Designing a minibinder against a bacterial UPF0102 protein

The target is the bacterial UPF0102 protein SAMN02910280_0765, or possibly one domain of it.

Target sequence: MTKTEIGKLGEESVCTYLTERGYNIVARNYRIKGGEIDIIAENGDYIAFVEVKSRKPDSMLSGFEAVNKRKRGLIIKTAADYCCKHPNMLQPRFDVAQVIISDSKVLSIDYITNAYDTTGYNFIF

The starting minibinder has 64 residues: MKVEKYEFENLKVEKYGDGAKIALKNGKTLVFNLMRKETFLKEKEKYKEYLSEEDIEKVKKIFQ

This is the structural model for those sequences.
């Protein structure tokens, strides 16, 4: 599989994971200049801005790959744009999903809610 | 979507229907998911550390 195909499969698997848990997928690949959010999903309490990280199993290192500080800033800016344009009463939440993929099959999904917040950034929700 | 922009001495407002961004001189931006007059009034205690009472009154007039 190409990197693009792995990324698509990972994203689709996370969308299914979320819908199975009562979320509505309200946007995919939401973009502004300089920022993008892979999945935007909401339930009755939260609007989740989800970063999807897809990997092959030969990444033998244990542990979750964190979203770096610069990328968090871009995601937060993009989320602010979404929230202003799509009014809602939901609490913003920034999540990360790590997907392990081999031979066109999803082996696992590690989903971390509240992986980071807006502390230290210039947007106040 | 129609974007309305208002510039005051100490802040800039971008209004996206019921949503808004308020850019402050200190570089911070307040984000409102749903900004109606009643919602803003209920949340003003949250924003008092960022907005003066004079600026709050200016913003209230934008949102009826």
């Amino acid at each position: 599989m190409t990197k693009t195909e792995i990324g698509k499969l990972g994203e689709e698997s996370v969308c299914t994971y979320l819908t199975e848990r009562g979320y509505n997928i309200v946007a995919r690949n939401y973009r502004i200049k300089g920022g993008e959010i892979d999945i935007i999903a909401e339930n009755g309490d939260y609007i989740a801005f989800v970063e999807v990280k897809s990997r092959k199993p030969d990444s033998m290192l244990s542990g979750f790959e964190a979203v770096n500080k610069r990328k968090r800033g871009l995601i937060i800016k993009t989320a602010a744009d979404y929230c202003c344009k799509h009014p809602n009463m939901l609490q913003p939440r920034f999540d990360v999903a790590q997907v392990i993929i081999s031979d066109s099959k999803v082996l696992s999904i590690d989903y971390i809610t509240n992986a980071y917040d807006t502390t230290g950034y210039n947007f106040i929700f | 979507m129609k974007v309305e922009k208002y510039e005051f001495e100490n802040l800039k407002v971008e209004k996206y229907g019921d949503g808004a961004k308020i850019a402050l001189k200190n570089g911070k931006t307040l984000v409102f998911n749903l900004m109606r007059k009643e919602t803003f009034l209920k949340e003003k205690e949250k924003y008092k550390e960022y907005l003066s009472e004079e600026d709050i009154e200016k913003v209230k007039k934008i949102f009826q």

The site on the target combines a helical patch (A80, C83, C84 and K85), the following loop and strand (P87 to P92), and the tail of the chain (Y121 to F125). All structures and outcomes here are predictions from models, with no experiment behind them. Each trial mutates the best design so far, called the reference, which is at first the starting design.

Trial 1. Problem: K21W replaces a lysine in the binder's third strand that rests against target C84. Is it expected to enhance or reduce affinity? Solution: It is expected to reduce affinity greatly. The variant cannot be placed reliably on the target, so its contacts are unknown. A rigid indole ring may be too bulky for a space that suits a flexible lysine.

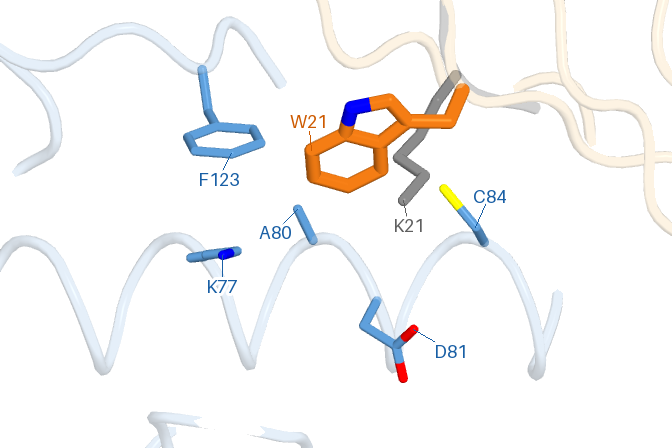
K21W is overlaid on the reference pose near target A80, D81 and C84, with the old side chain gray, the new one orange and target residues blue. The close-ups each come from a single predicted structure, whose polar contacts are dashed; the text counts only contacts that most of the models share.

Trial 2. Problem: A20I changes a third-strand residue that grazes target C84, and L34A changes a first-helix residue with no steady target contact. Does the pair sacrifice binding strength? Solution: Yes, predicted strength is sacrificed. No dependable pose emerges. Crowding at position 20 or the loss of hydrophobic surface at 34 could be responsible.

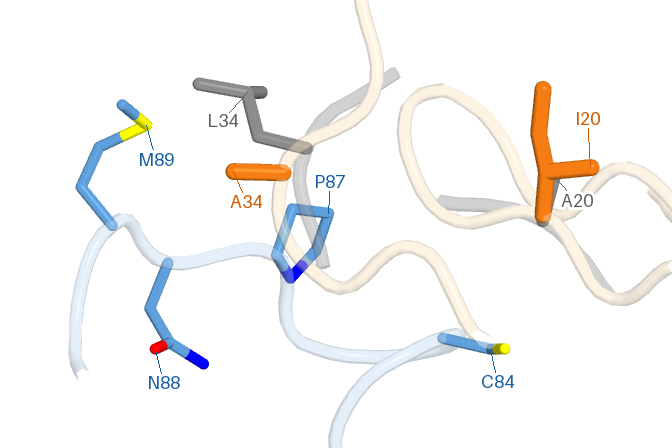
A20I and L34A are shown with target C84, P87, N88 and M89.

Trial 3. Problem: T29S and L30M alter the binder's fourth strand. T29 makes backbone hydrogen bonds with target N122 and I124 and touches F123, while L30 lies against target I124. True or false: the pair changes binding very little. Solution: False; predicted binding deteriorates sharply. The binder's placement becomes uncertain. Serine lacks threonine's strand-favoring branch and methionine is more flexible than leucine, so either might loosen this strand.

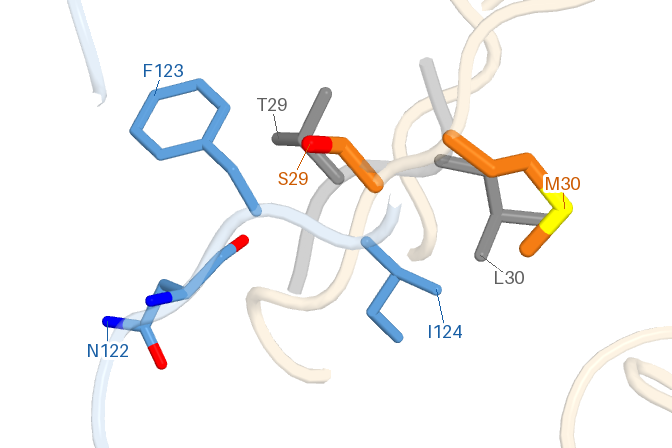
T29S and L30M are overlaid on the reference pose beside target N122, F123 and I124.

Trial 4. Problem: N33T changes a binder loop residue that touches target N88. Should it raise or lower affinity? Solution: It is expected to lower affinity greatly. There is no trustworthy pose to inspect, but branched threonine may fit this loop poorly, and it cannot offer the hydrogen bonds of asparagine's amide.

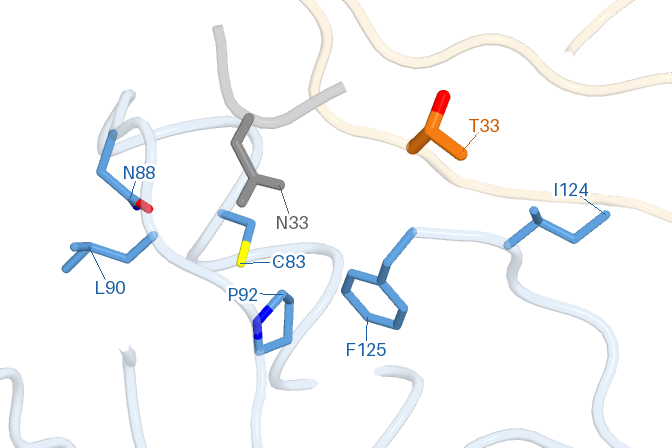
N33T is overlaid on the reference pose near target C83, N88 and L90.

Trial 5. Problem: T29I replaces the threonine that pairs with the backbone of target N122 and I124 and leans on F123. Does it sacrifice binding strength? Solution: No, predicted strength improves, and T29I joins the reference. I29 keeps the same partners. Isoleucine retains the branching that suits a strand, and probably offers a better nonpolar surface to the ring of target F123.

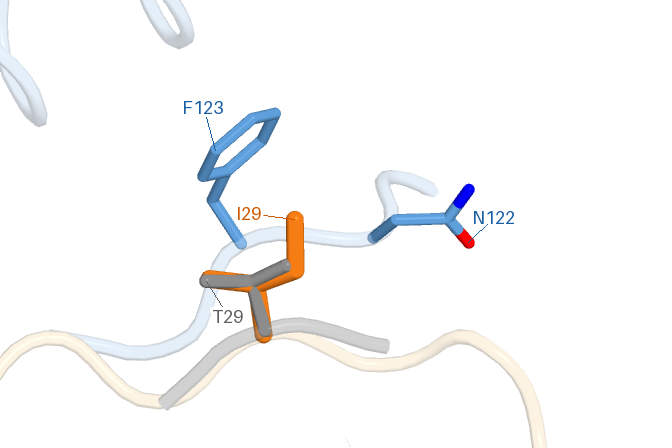
T29I is shown beside target N122 and F123.

Trial 6. Problem: M35K and R36A alter the binder's first helix, where M35 touches target P87, N88 and M89, and R36 has no lasting target contact. True or false: compared with the reference, binding changes very little. Solution: False; predicted binding improves greatly, and both mutations are carried forward. K35 makes a backbone hydrogen bond with target N88 and rests on M89, while A36 grazes target F125. Binder N33 gains a hydrogen bond to the backbone of target L90, and binder V31 and L34 gain contact with target F123 and P87, respectively. The segment seems to settle better against the target loop, though neither mutation can be credited alone.

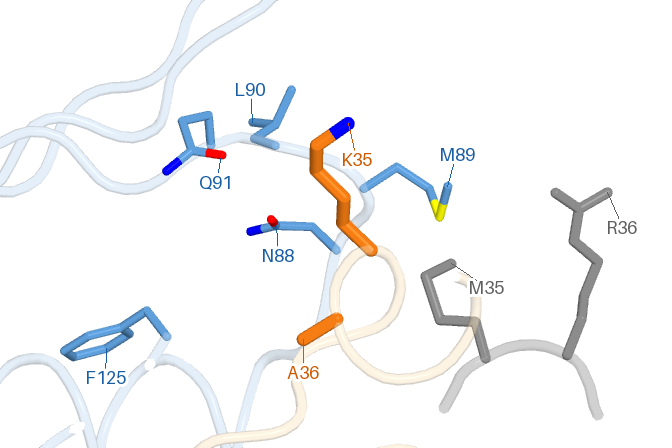
M35K and R36A are shown near target N88, M89 and F125, with the old binder overlaid on the new pose.

Trial 7. Problem: L30V and V31M change the fourth strand. L30 touches target I124, while V31 sits among target A80, F123, I124 and F125 and pairs with the I124 backbone. Is the pair expected to enhance or reduce affinity? Solution: A large reduction is expected. The complex has no reliable arrangement. Methionine may overfill the space at 31, or valine may fall short at 30.

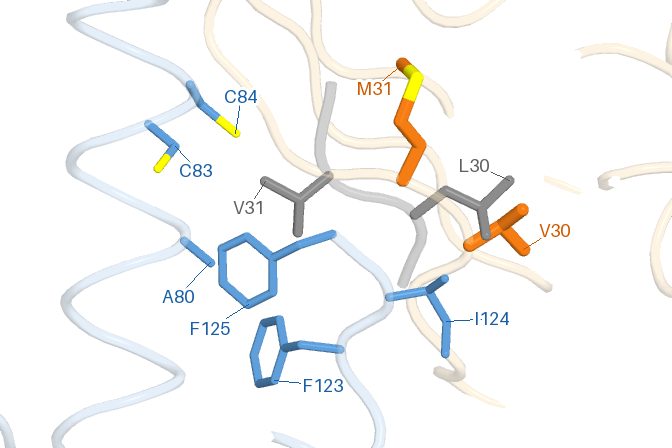
L30V and V31M are overlaid on the reference pose near target A80, F123, I124 and F125.

Trial 8. Problem: I22V shortens a third-strand residue that has no steady contact with the target. Does it cost binding strength? Solution: Yes, predicted strength falls steeply. V22 also stays off the target, but contacts shift elsewhere. Binder V31 loses target F123, and binder N33 and L34 lose their hydrogen bonds to target L90 and N88, respectively. New bonds from binder G27 to target N122 and binder N33 to target N88 do not compensate. Isoleucine may support the interface from within the binder's fold.

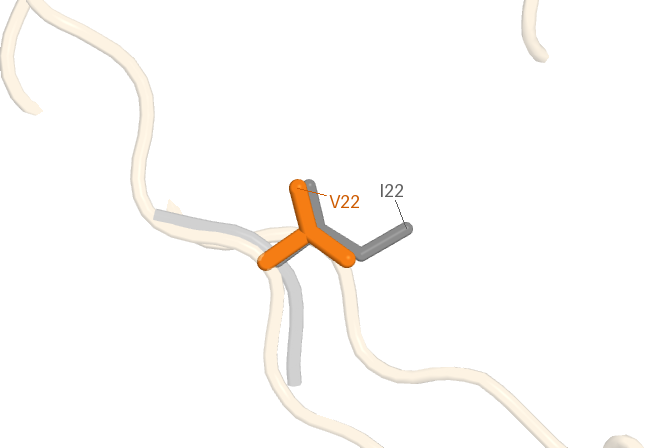
I22V is shown with no target residue close enough to draw.

Trial 9. Problem: K21Q changes the lysine on target C84, and K35M restores methionine where lysine bonds through its backbone to target N88 and touches M89. True or false: binding changes very little. Solution: False; modelled binding deteriorates greatly. Q21 and M35 still touch target C84 and M89, respectively, but the backbone bonds from binder positions 34 and 35 to target N88 disappear, as does the bond from binder N33 to target L90. This suggests that K35 matters in trial 6, although K21Q may share the blame here.

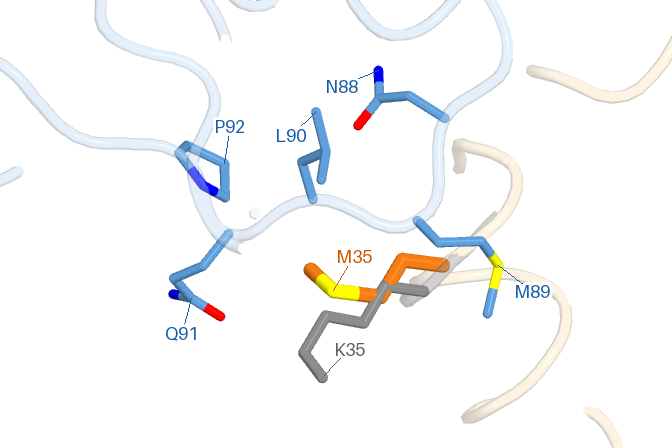
K35M is shown with target N88, M89, L90 and Q91.

Trial 10. Problem: Y16S replaces a second-strand tyrosine lying on target C84 and K85, and E38I replaces a first-helix glutamate that brushes target M89. Is affinity expected to rise or fall? Solution: It is expected to fall a long way. S16 keeps target C84 but loses K85, while I38 settles on target M89 and binder D18 reaches target P87. Losing the broad aromatic surface is a plausible cause, but the mutations are not tested separately.

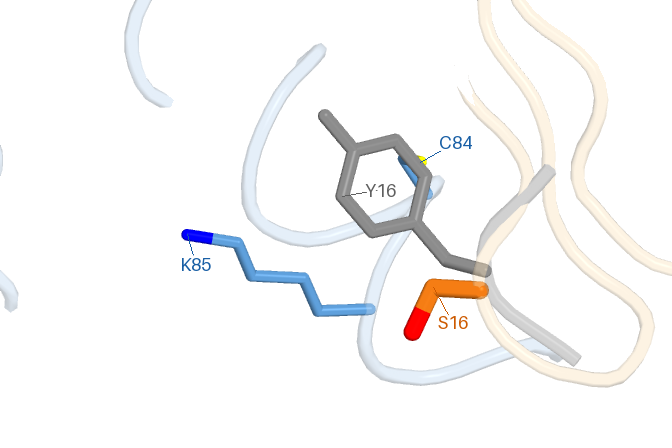
Y16S is shown beside target C84 and K85.

Trial 11. Problem: G27H and I29N alter the fourth strand, where G27 skims target N122, and I29 pairs with target N122 and I124 and touches F123. Do they sacrifice binding strength? Solution: Yes, much predicted strength is lost. No convincing pose remains. Polar asparagine lacks the strand-favoring branch shared by threonine and isoleucine, and histidine may not fit where glycine does.

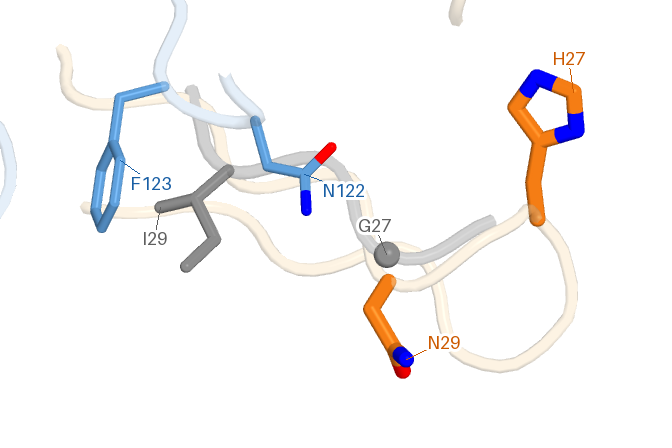
G27H and I29N are overlaid on the reference pose beside target N122 and F123.

Trial 12. Problem: K44P puts proline in the binder's second helix, at a position without steady target contact. True or false: binding changes very little. Solution: False; predicted binding improves, and K44P enters the reference. P44 also stays off the target, but binder N33 gains a hydrogen bond to the backbone of target N88, and binder K35 reaches target Q91. Proline restricts the backbone and might adjust how the helices sit, though the contacts give no direct explanation.

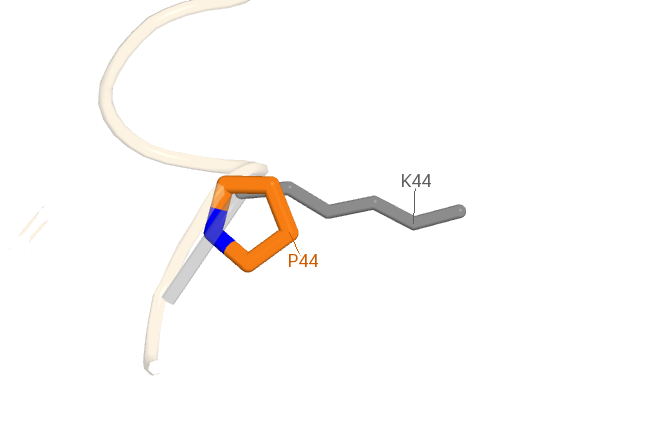
K44P is shown with no target residue within drawing range.

Trial 13. Problem: L34T changes a leucine that now lies against target P87, N88 and M89 and pairs with the N88 backbone. Is it expected to enhance or reduce affinity? Solution: It is expected to reduce affinity greatly. T34 keeps those partners and adds a hydrogen bond to the backbone of target N88, but binder N33 and K35 lose contact with target P87 and Q91, respectively. The added bond apparently cannot replace leucine's nonpolar fit.

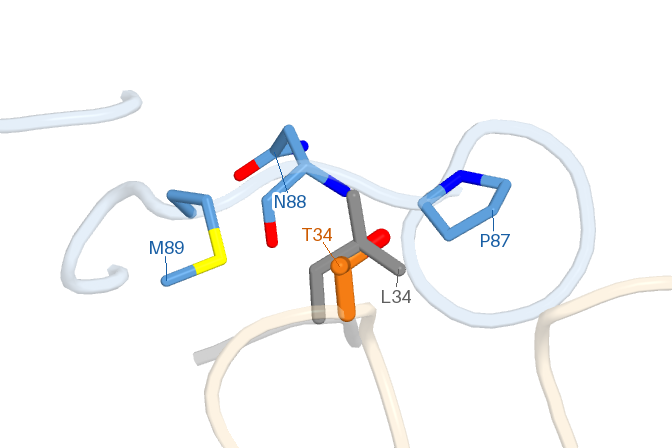
L34T is shown against target P87, N88 and M89.

Trial 14. Problem: F8Y changes a first-strand residue with no steady target contact, and K28L changes a fourth-strand lysine that grazes target Y121 and N122. Does the pair sacrifice binding strength? Solution: No, predicted strength is roughly preserved, and the reference stays as it is. Y8 remains off the target, L28 rests on target N122, and the backbone of binder G27 bonds to that same residue. These added contacts seem to bring little net benefit.

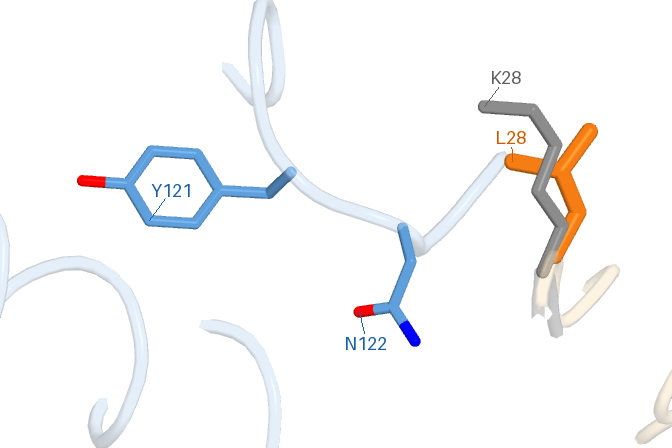
K28L is shown beside target Y121 and N122.

Trial 15. Problem: V31A trims the valine that contacts target A80, I124 and F125 and pairs with the I124 backbone. True or false: binding changes very little. Solution: False; computed binding deteriorates. A31 keeps the backbone bond and touches target A80 and F125, but no longer packs against I124. Alanine probably underfills a hydrophobic space that methionine, in trial 7, may overfill.

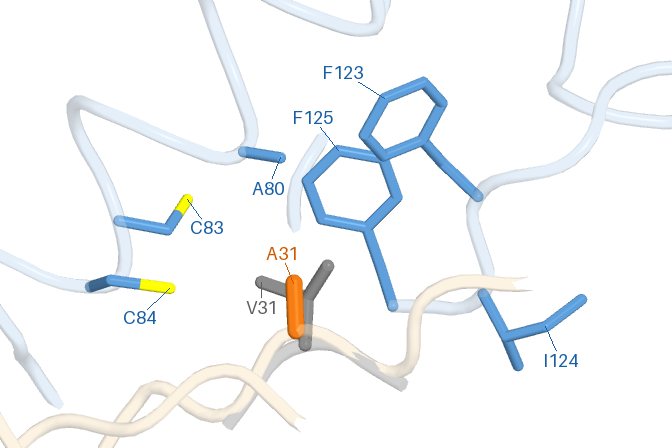
V31A is shown among target A80, F123, I124 and F125.

Trial 16. Problem: L34Y puts an aromatic ring in place of the leucine on target P87, N88 and M89. Should affinity rise or fall? Solution: A large fall is expected. Y34 keeps the same partners, but binder N33 loses its bond to the backbone of target N88, and binder K35 loses target Q91. Since smaller threonine also fares poorly, leucine's particular shape probably helps position its neighbors.

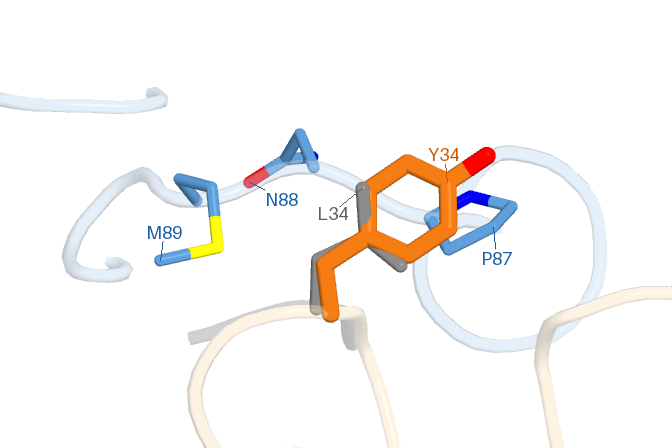
L34Y is shown against target P87, N88 and M89.

Trial 17. Problem: A20E places a charge where the third-strand alanine lightly touches target C84. Does it sacrifice binding strength? Solution: Yes, predicted strength is sacrificed. E20 still only grazes target C84. Binder K21 gains target A80 and binder G27 bonds to target N122, but binder K35 loses its backbone bond with target N88. Binder N33 leaves target P87 and trades its bond to the N88 backbone for another to that residue. Together with trial 2, this suggests that larger side chains at 20 disturb the binder's seating.

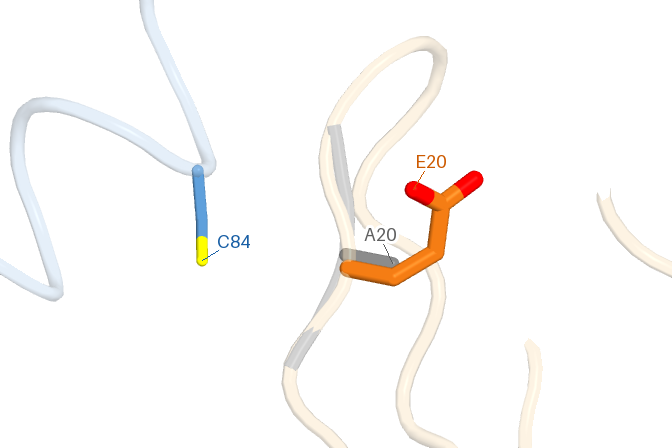
A20E is shown near target C84.

The best design overall is the variant from trial 12, which carries T29I, M35K, R36A and K44P. It is predicted to bind far better than the starting design, and its interface is modelled with confidence.

Final sequence: MKVEKYEFENLKVEKYGDGAKIALKNGKILVFNLKAKETFLKEPEKYKEYLSEEDIEKVKKIFQ

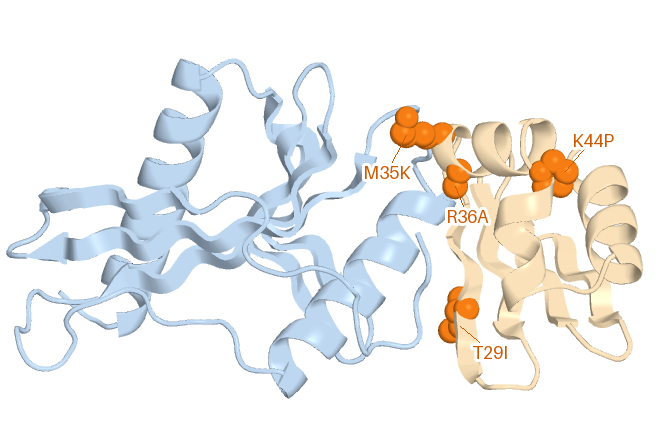
The whole final complex is shown with the target pale blue, the binder pale orange and the side chains that differ from the start as orange spheres.

The predictions favor a binder that pairs a strand with the target's tail at N122 and I124. That strand does best with a branched, nonpolar isoleucine at 29 against target F123, and a medium-sized valine at 31 among target A80, I124 and F125. Binder L30 and Y50 also cover target I124. On the target helix, the favored design keeps aromatic Y16 over C84 and K85, and slender K21 beside C84.

At the target loop, the predictions favor asparagine at binder position 33 to bond with the backbone of target N88 and L90, and leucine at 34 against target P87 to M89. Lysine at 35, introduced together with alanine at 36, pairs with the backbone of target N88 and lies along M89 and Q91. Behind the interface, they favor keeping binder A20, I22 and P44. They disfavor a bulky ring at 21, threonine at 33, and either shrinking or enlarging the side chains at 31 and 34, even where the replacement adds a hydrogen bond.